Designing an antibody against CsbD

The site on the bacterial general stress protein CsbD is crowded with charge. Acidic and basic side chains sit side by side along helices and a connecting loop, and an antibody must make up for the water it strips from them. Every outcome here is judged from a predicted structure, so contacts and binding verdicts alike are computed, not measured.

Target sequence: MDKNIFKGKWNQLKGESKKKWSKLTDDDLQSIDGDRDKLVGKIQERYGKERDEAEKEVNTWESEQNR

Starting antibody Fv: VH: QVQLPESGPRLVKPSETLSLTCSVSGESISISNHYWTWIRQHPGKGLEWIGNIFYSGYTNYSPSLKTRLTISIDTSKNQFYLRLNSATAADTAVYYCARLLLIRYSSSYYRTGMDVWGQGTTVTVSS VL: DIVMTQSPLSLPVTPGEPASISCRSSQSLKYSDGSNYLDWYLQKPGQSPQLLIYLASKRFSGVPDRFSGSGSGTYFTLKISRVEAEDVGVYYCMQTKRYPYTFGQGTKVEIK

Backbone model:
């Protein structure tokens, strides 16, 4: 997903992101604030996934959101 | 200073479970975003990565050991563990725990090497 | 799996002379962040391995400046500008680009 599109959709996406990655906190979601790179980084921080793994998970998850 | 002493039985019978503990001192596993790692070295041989665990419980295992291998963590005890089922003589080795250091830069984490190692513990699998 | 191949496997040296060890990977170690995830370790006789170099070229804290790492992609070199007697042991390269993490087979450096 394009970074600008992701940022614009964040209020719609953040609830779904917490369902997918239940270890993300409400403070994490606020810190992400529509920055896709920060979402990936928080997944690394909370789950210990390497960046490429976390990126692939976010890519798959975005495709599932039925834009 | 961060230290990673390994402990556990030094002699294991074939078919039994090899179990080791790494006790982390000098930092908290629950606060430190690092990969807590098991490495082994067979007699007269090189180093083999066994697997790692993150404080969240996320694990990665060597494919050659995966079916017999469990790595677990207890953040309240500041320890992580190695369990290798159905031991054979081929599992005789020196076992090390190590910290793979992660350094945060911007929105990413970089793997910056195993900067702290335990002293190693020799486990012999023999009748 | 990424196969790591070191050369030479045995390296007899005279103190004061330079030494060079190479490490080749079966796949590029350059990660999406632009870094090469290649470490160098030294295991002195009877000791645990110790980190020398990380991210191909960055010297770990406290490591003497006679040690340097270089390389990118699939070919990496560790150089010791002037070997000292305390540098003997087995040197390993290791990749952390992707799972499973893998070591080279080791290079034994010894005084001849």
């Amino acid at each position: 997903m394009d970074k600008n599109i992701f940022k614009g959709k964040w209020n719609q996406l953040k609830g779904e992101s917490k369902k997918k990655w239940s270890k993300l906190t409400d403070d994490d979601l606020q810190s992400i604030d529509g920055d896709r790179d920060k979402l990936v980084g928080k997944i690394q921080e909370r789950y210990g996934k390497e960046r490429d793994e976390a990126e692939k998970e976010v890519n798959t998850w975005e495709s599932e959101q039925n834009r | 200073q961060v230290q990673l002493p390994e402990s556990g039985p030094r002699l294991v019978k074939p078919s039994e479970t090899l179990s080791l503990t790494c006790s982390v001192s000098g930092e908290s596993i629950s606060i430190s975003n690092h990969y807590w790692t098991w490495i082994r070295q067979h007699p007269g041989k090189g180093l083999e990565w066994i697997g790692n665990i993150f404080y969240s419980g996320y694990t990665n295992y060597s494919p050659s050991l995966k079916t017999r291998l469990t790595i677990s963590i207890d953040t309240s005890k500041n320890q992580f563990y190695l369990r290798l089922n159905s031991a054979t003589a081929a599992d005789t080795a020196v076992y090390y725990c190590a910290r793979l250091l992660l350094i945060r830069y911007s929105s990413s984490y970089y793997r910056t090497g195993m900067d702290v190692w335990g002293q190693g513990t020799t486990v012999t699998v023999s009748s | 799996d990424i196969v790591m191949t070191q050369s030479p496997l045995s390296l007899p040296v005279t103190p004061g002379e330079p030494a060079s060890i190479s490490c080749r990977s079966s796949q590029s170690l350059k990660y999406s962040d632009g870094s090469n995830y290649l470490d160098w370790y030294l295991q002195k006789p009877g000791q645990s391995p110790q980190l020398l170099i990380y991210l191909a070229s960055k010297r770990f804290s406290g490591v003497p400046d006679r040690f340097s790492g270089s390389g990118s992609g699939t070919y990496f070199t560790l150089k010791i500008s002037r070997v000292e007697a305390e540098d003997v042991g087995v040197y390993y390269c290791m990749q952390t680009k992707r799972y499973p993490y893998t070591f080279g087979q080791g290079t034994k450096v010894e005084i001849k």

Numbering is sequential along each chain, and antibody residues are marked heavy or light. At the start, heavy-chain aromatics gather around target G48, CDR-H3 reaches from target D37 to R51, and the light chain meets target E50 through D52. Each variant is made from, and compared with, the best design so far, called the incumbent.

True or false: the variant with heavy Y58Q, light Y31K and light R98Y is predicted to bind less tightly than the incumbent? True, far less tightly. In the incumbent, heavy Y58 lies against target G48 and K49 and hydrogen-bonds to E53, light Y31 bonds to the backbone of target R51 and D52, and light R98 has no steady partner. The variant cannot be placed reliably. Losing both tyrosines may matter, but no edit can be singled out.

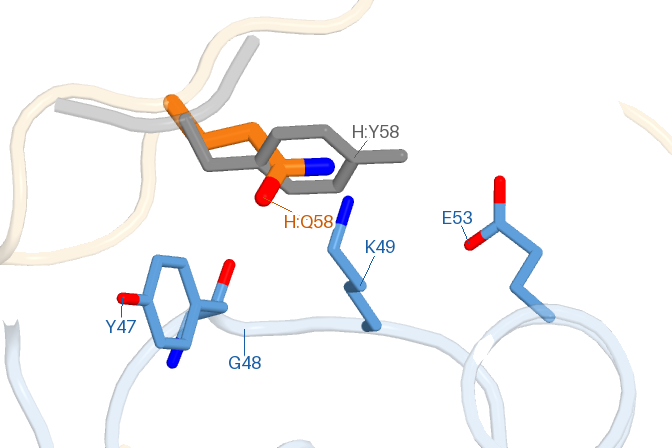
Heavy Y58Q is shown with the old side chain gray, the new one orange, and target Y47, G48, K49 and E53 blue. Dashes in these pictures mark polar contacts in a single prediction; the text follows the consensus of the predictions, so the two can differ.

Is light K97R positive, negative or null for predicted affinity? Strongly negative, most likely. This CDR-L3 lysine only grazes target E50, yet with arginine no dependable binding arrangement emerges. The charge is unchanged, and the contacts do not explain the loss.

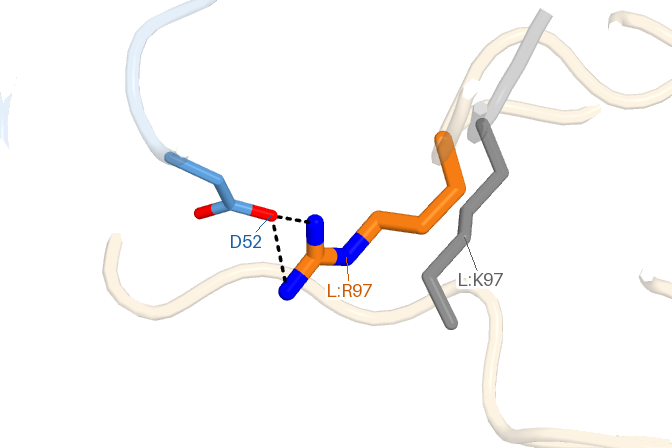
Light K97R is shown with target D52.

Would the light Y99R variant bind better or worse than the incumbent? Better, by prediction, and the edit is kept. The CDR-L3 tyrosine rests against target E50, whereas arginine forms salt bridges with both E50 and E53. Its broad, positive guanidinium group probably suits these paired carboxylates better than a neutral ring does.

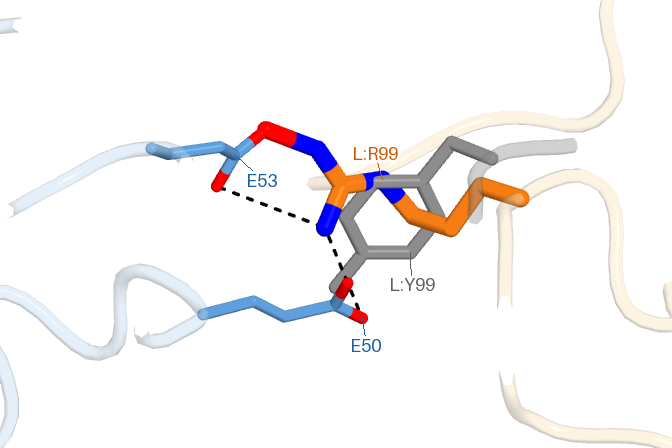
Light Y99R appears with target E50 and E53.

True or false: the heavy Y55H variant is expected to bind less tightly than the incumbent? False; it is predicted to bind more tightly and takes over. The CDR-H2 tyrosine hydrogen-bonds to the backbone of target E45, while the smaller histidine makes no lasting contact. That bond appears dispensable, though its loss does not account for the gain.

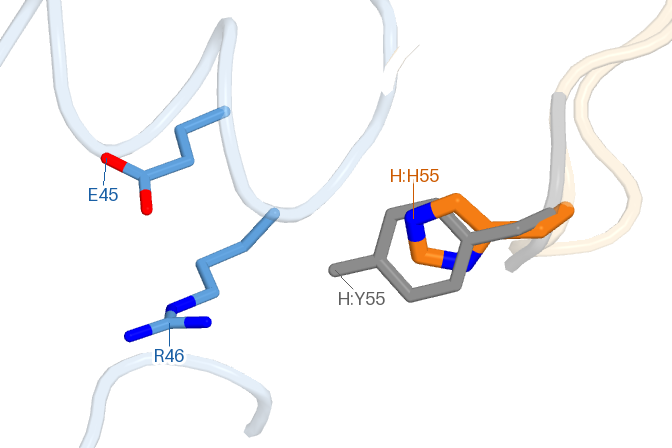
Heavy Y55H is drawn with target E45 and R46.

On this updated incumbent, does light K97R rate as positive, negative or null? Strongly negative again for predicted affinity. Neither lysine nor arginine holds the target steadily. Elsewhere, heavy R104 gains a salt bridge with target E45, light Y31 trades its bond to the target R51 backbone for one to D52, and light S32 loses its bond to target D52. The harm may be indirect, through this rearrangement.

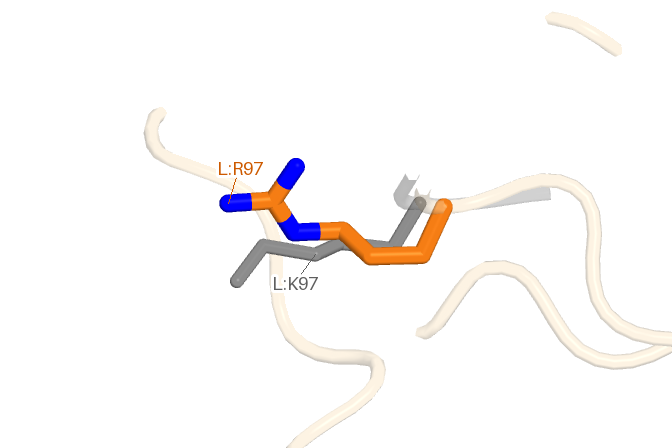
Light K97R is shown with no target residue near enough to draw.

Would the heavy R111N variant bind better or worse than the incumbent? Far worse, according to the prediction. This CDR-H3 arginine lies against target E50, and with asparagine the antibody has no reliable placement. A short, neutral amide probably lacks the reach and charge that suit this acidic neighbour.

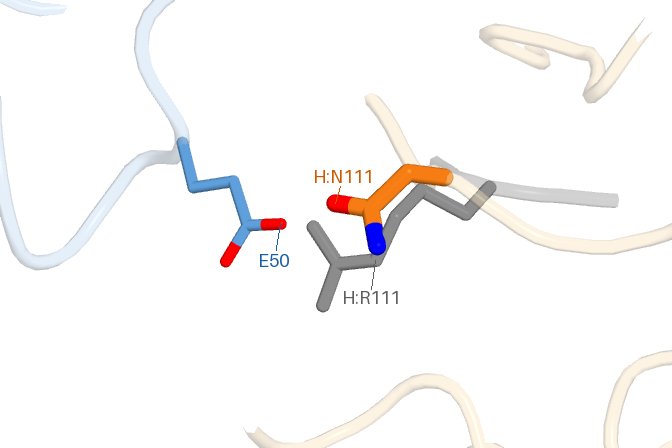
Heavy R111N is laid onto the earlier design's pose, beside target E50.

True or false: the heavy N33R variant is predicted to bind less tightly than the incumbent? True, it is modelled as weaker. The CDR-H1 asparagine just brushes target E45. Arginine presses against E45 and forms a salt bridge, but also approaches the positive target R46, while heavy S107 loses contact with target K38. These costs may outweigh the new ion pair.

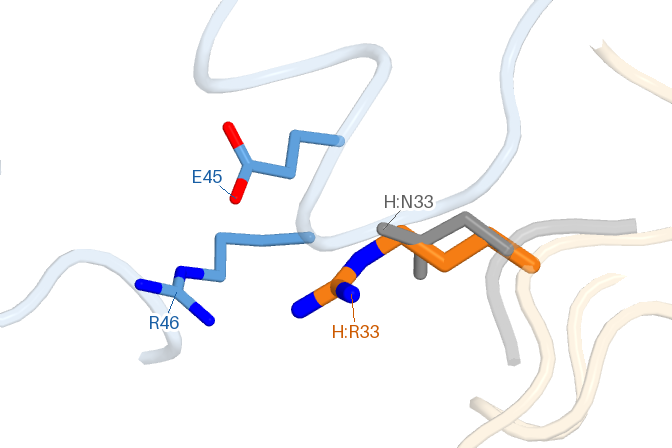
Heavy N33R appears with target E45 and R46.

How does heavy N33G rate for predicted affinity: positive, negative or null? Strongly negative, most likely. Only a faint contact with target E45 disappears, too little to explain the result. Glycine might loosen the loop in this setting.

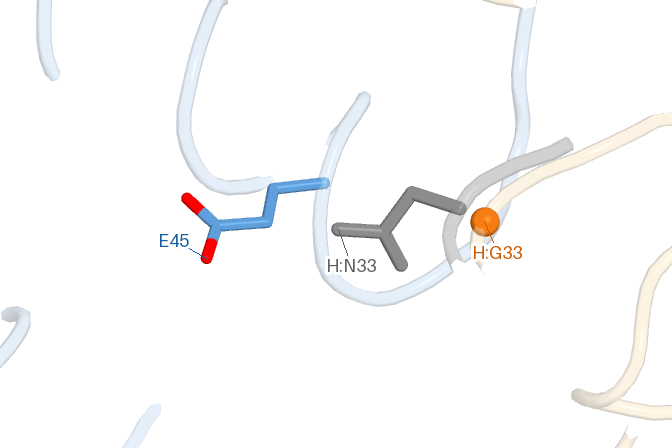
Heavy N33G is shown with target E45.

Would the heavy R111Y variant bind better or worse than the incumbent? Much worse, as modelled. Tyrosine replaces the arginine resting on target E50, and no trustworthy complex results. Since a large neutral residue fares poorly, as a small one does, bulk alone seems insufficient here.

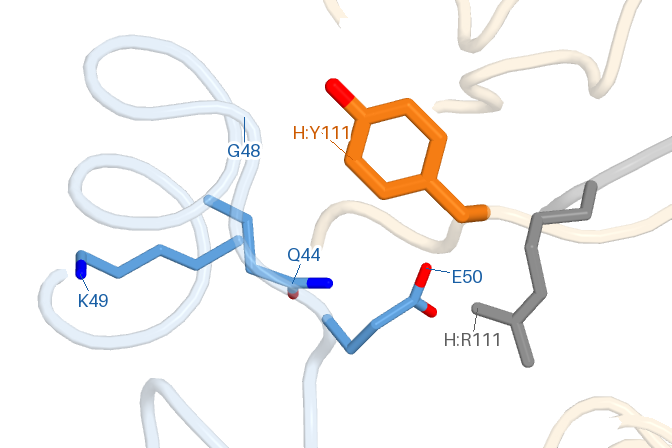
Heavy R111Y is drawn with target Q44, G48, K49 and E50.

True or false: combining heavy N33G, Y58K and R111N weakens predicted binding? True, and greatly. Heavy K58 replaces the tyrosine's packing and hydrogen bond with a salt bridge to target E53 and a bond to the G48 backbone. Heavy G33, like the asparagine, grazes target E45, and heavy N111 only skims target Q44, K49 and E50. The antibody shifts, gaining a bridge from light D33 to target R51 but losing hydrogen bonds to target Y47, R51 and D52. The new ion pairs apparently fail to compensate.

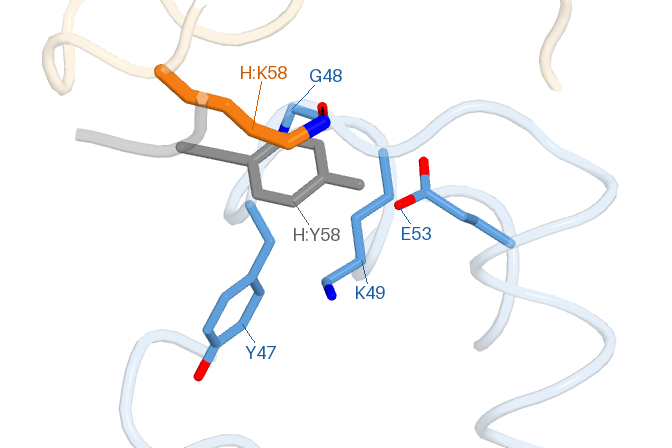
Heavy Y58K appears with target Y47, G48, K49 and E53.

Are heavy N33I, heavy Y35D and light Y31S together positive, negative or null? Strongly negative for expected affinity. Heavy I33 sits more firmly on target E45, but heavy D35 gives up the tyrosine's packing and its bond to the target G48 backbone. Light S31 bonds to target D52 without the old ring's contact with R51 and D52. The pose shifts, and heavy R111 leaves target E50. The missing rings are plausible causes, though neither is tested alone.

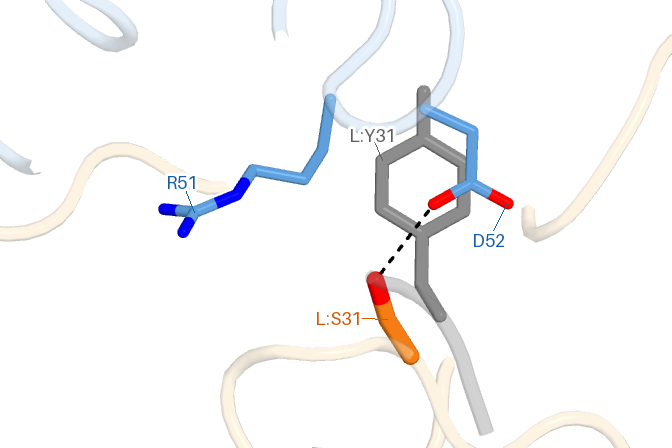
Light Y31S is shown with target R51 and D52, the old binder laid onto the new pose.

Would the heavy R104E variant bind better or worse than the incumbent? Better in the prediction, so it is carried forward. Neither side chain at this CDR-H3 position touches the target consistently. The heavy Y109 backbone gains a hydrogen bond to target Q44, while light R99 loses packing against target E50. Reversing the charge may suit the target's lysines at a distance, but the contacts leave the cause open.

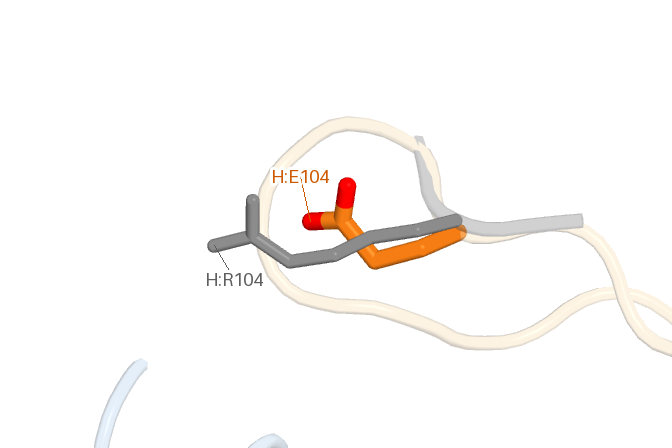
Heavy R104E is shown with no target residue within drawing range.

True or false: the variant with heavy N33G, heavy Y35H and light K97R is predicted to bind less tightly than the incumbent? False; it is modelled as tighter, and all three edits stay. Heavy H35 preserves the tyrosine's packing and backbone bond at target G48, and heavy G33 still just brushes target E45. Light R97 forms a salt bridge with target D52, where lysine only grazed E50.

The antibody also shifts. Heavy F54 moves from target E45 to R46, heavy L102 settles against target Q44 and E45, heavy S56 loses its bond to target Y47, and heavy Y58 leaves target K49. Two of these edits fare badly alone on earlier incumbents, so their effects seem to depend on context, and none of the three can take sole credit.

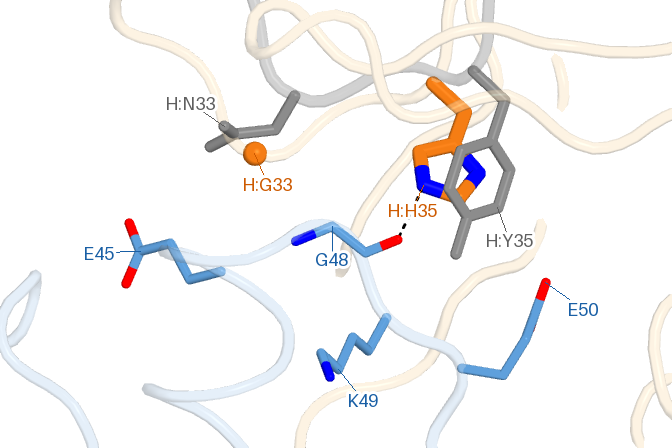
Heavy Y35H and N33G appear with target E45, G48, K49 and E50.

Is light D33T positive, negative or null for computed affinity? Strongly negative, most likely. This CDR-L1 aspartate forms a salt bridge with target R51, while neutral threonine finds no stable partner. Hydrogen bonds from light Y37 to target R51 and from heavy R111 to the target K49 backbone also vanish, suggesting that the bridge steadies its surroundings.

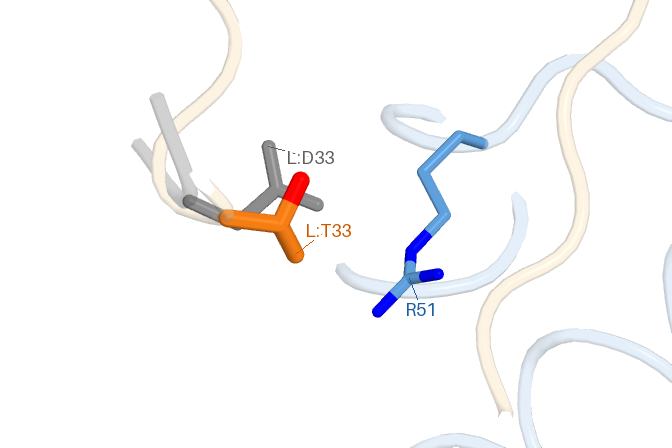
Light D33T is drawn with target R51.

Would the light R99F variant bind better or worse than the incumbent? Far worse, by prediction. Phenylalanine cannot reproduce the arginine's salt bridges with target E50 and E53, and the complex becomes uncertain. Arginine outperforms both aromatics seen here, which points to charge as the useful feature.

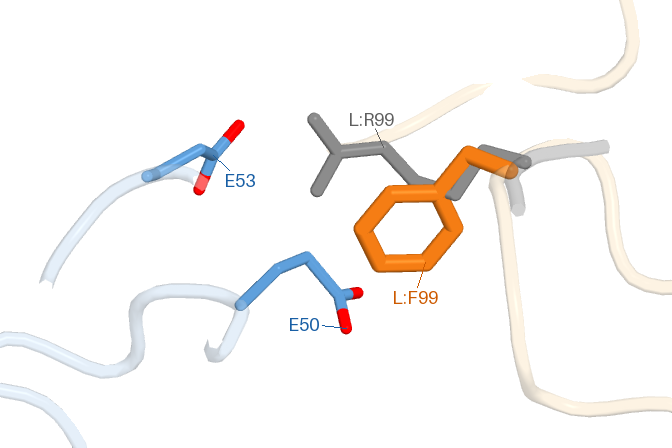
Light R99F is laid onto the earlier design's pose, with target E50 and E53.

True or false: heavy Y109W, heavy R111K and light Y37W together weaken predicted binding? True, by a wide margin. In the incumbent, heavy Y109 covers target G41, heavy R111 bonds to the backbone of target Q44 and K49, and light Y37 bonds to target R51. The variant has no convincing placement. The tryptophans may crowd the site, and lysine offers fewer hydrogen-bond donors than arginine, but these effects cannot be separated.

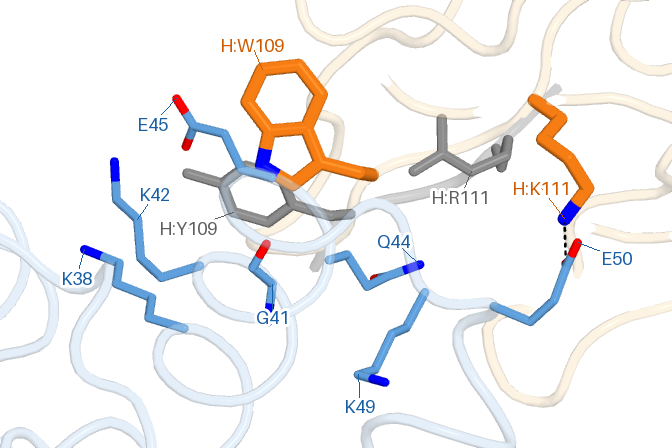
Heavy Y109W and R111K appear with target K38, G41, K42, Q44, E45, K49 and E50.

The best design overall carries heavy N33G, Y35H, Y55H and R104E with light K97R and Y99R, and is predicted to bind far better than the start.

Its sequence: VH: QVQLPESGPRLVKPSETLSLTCSVSGESISISGHHWTWIRQHPGKGLEWIGNIFHSGYTNYSPSLKTRLTISIDTSKNQFYLRLNSATAADTAVYYCARLLLIEYSSSYYRTGMDVWGQGTTVTVSS VL: DIVMTQSPLSLPVTPGEPASISCRSSQSLKYSDGSNYLDWYLQKPGQSPQLLIYLASKRFSGVPDRFSGSGSGTYFTLKISRVEAEDVGVYYCMQTRRRPYTFGQGTKVEIK

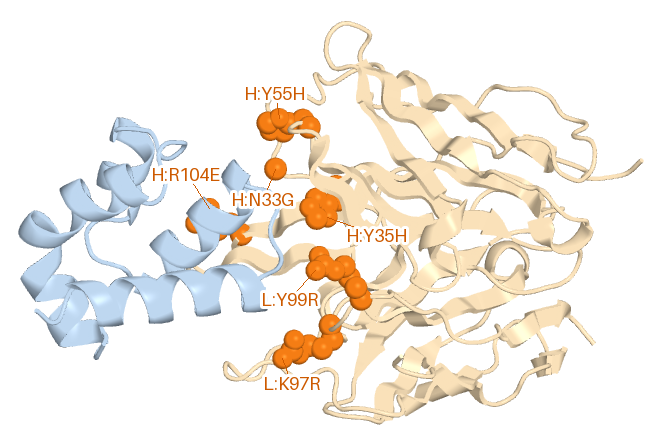
The whole complex shows the target pale blue and the antibody pale orange, with side chains that differ from the start as orange spheres.

Against CsbD, the predictions favor charges matched to the target's stretch from E50 to E53: arginine at light 99 for target E50 and E53, and aspartate at light 33 for target R51. In the best design, light R97 and R98 also pair with target D52, and heavy E104 with target K38. Arginine is retained at heavy 111, where it bonds to the target backbone and every variant replacing it fares far worse. Rings at heavy 35, 54 and 58 cover target G48, and light Y31 lies against target R51, although no single edit tests these rings.

The predictions argue against neutral residues at light 33, light 99 and heavy 111, against trading several contacting residues for non-aromatic polar ones at once, and probably against positive charge near target R46. An added salt bridge does not guarantee improvement, and heavy N33G and light K97R are favored only together, alongside heavy Y35H in a design already carrying heavy R104E.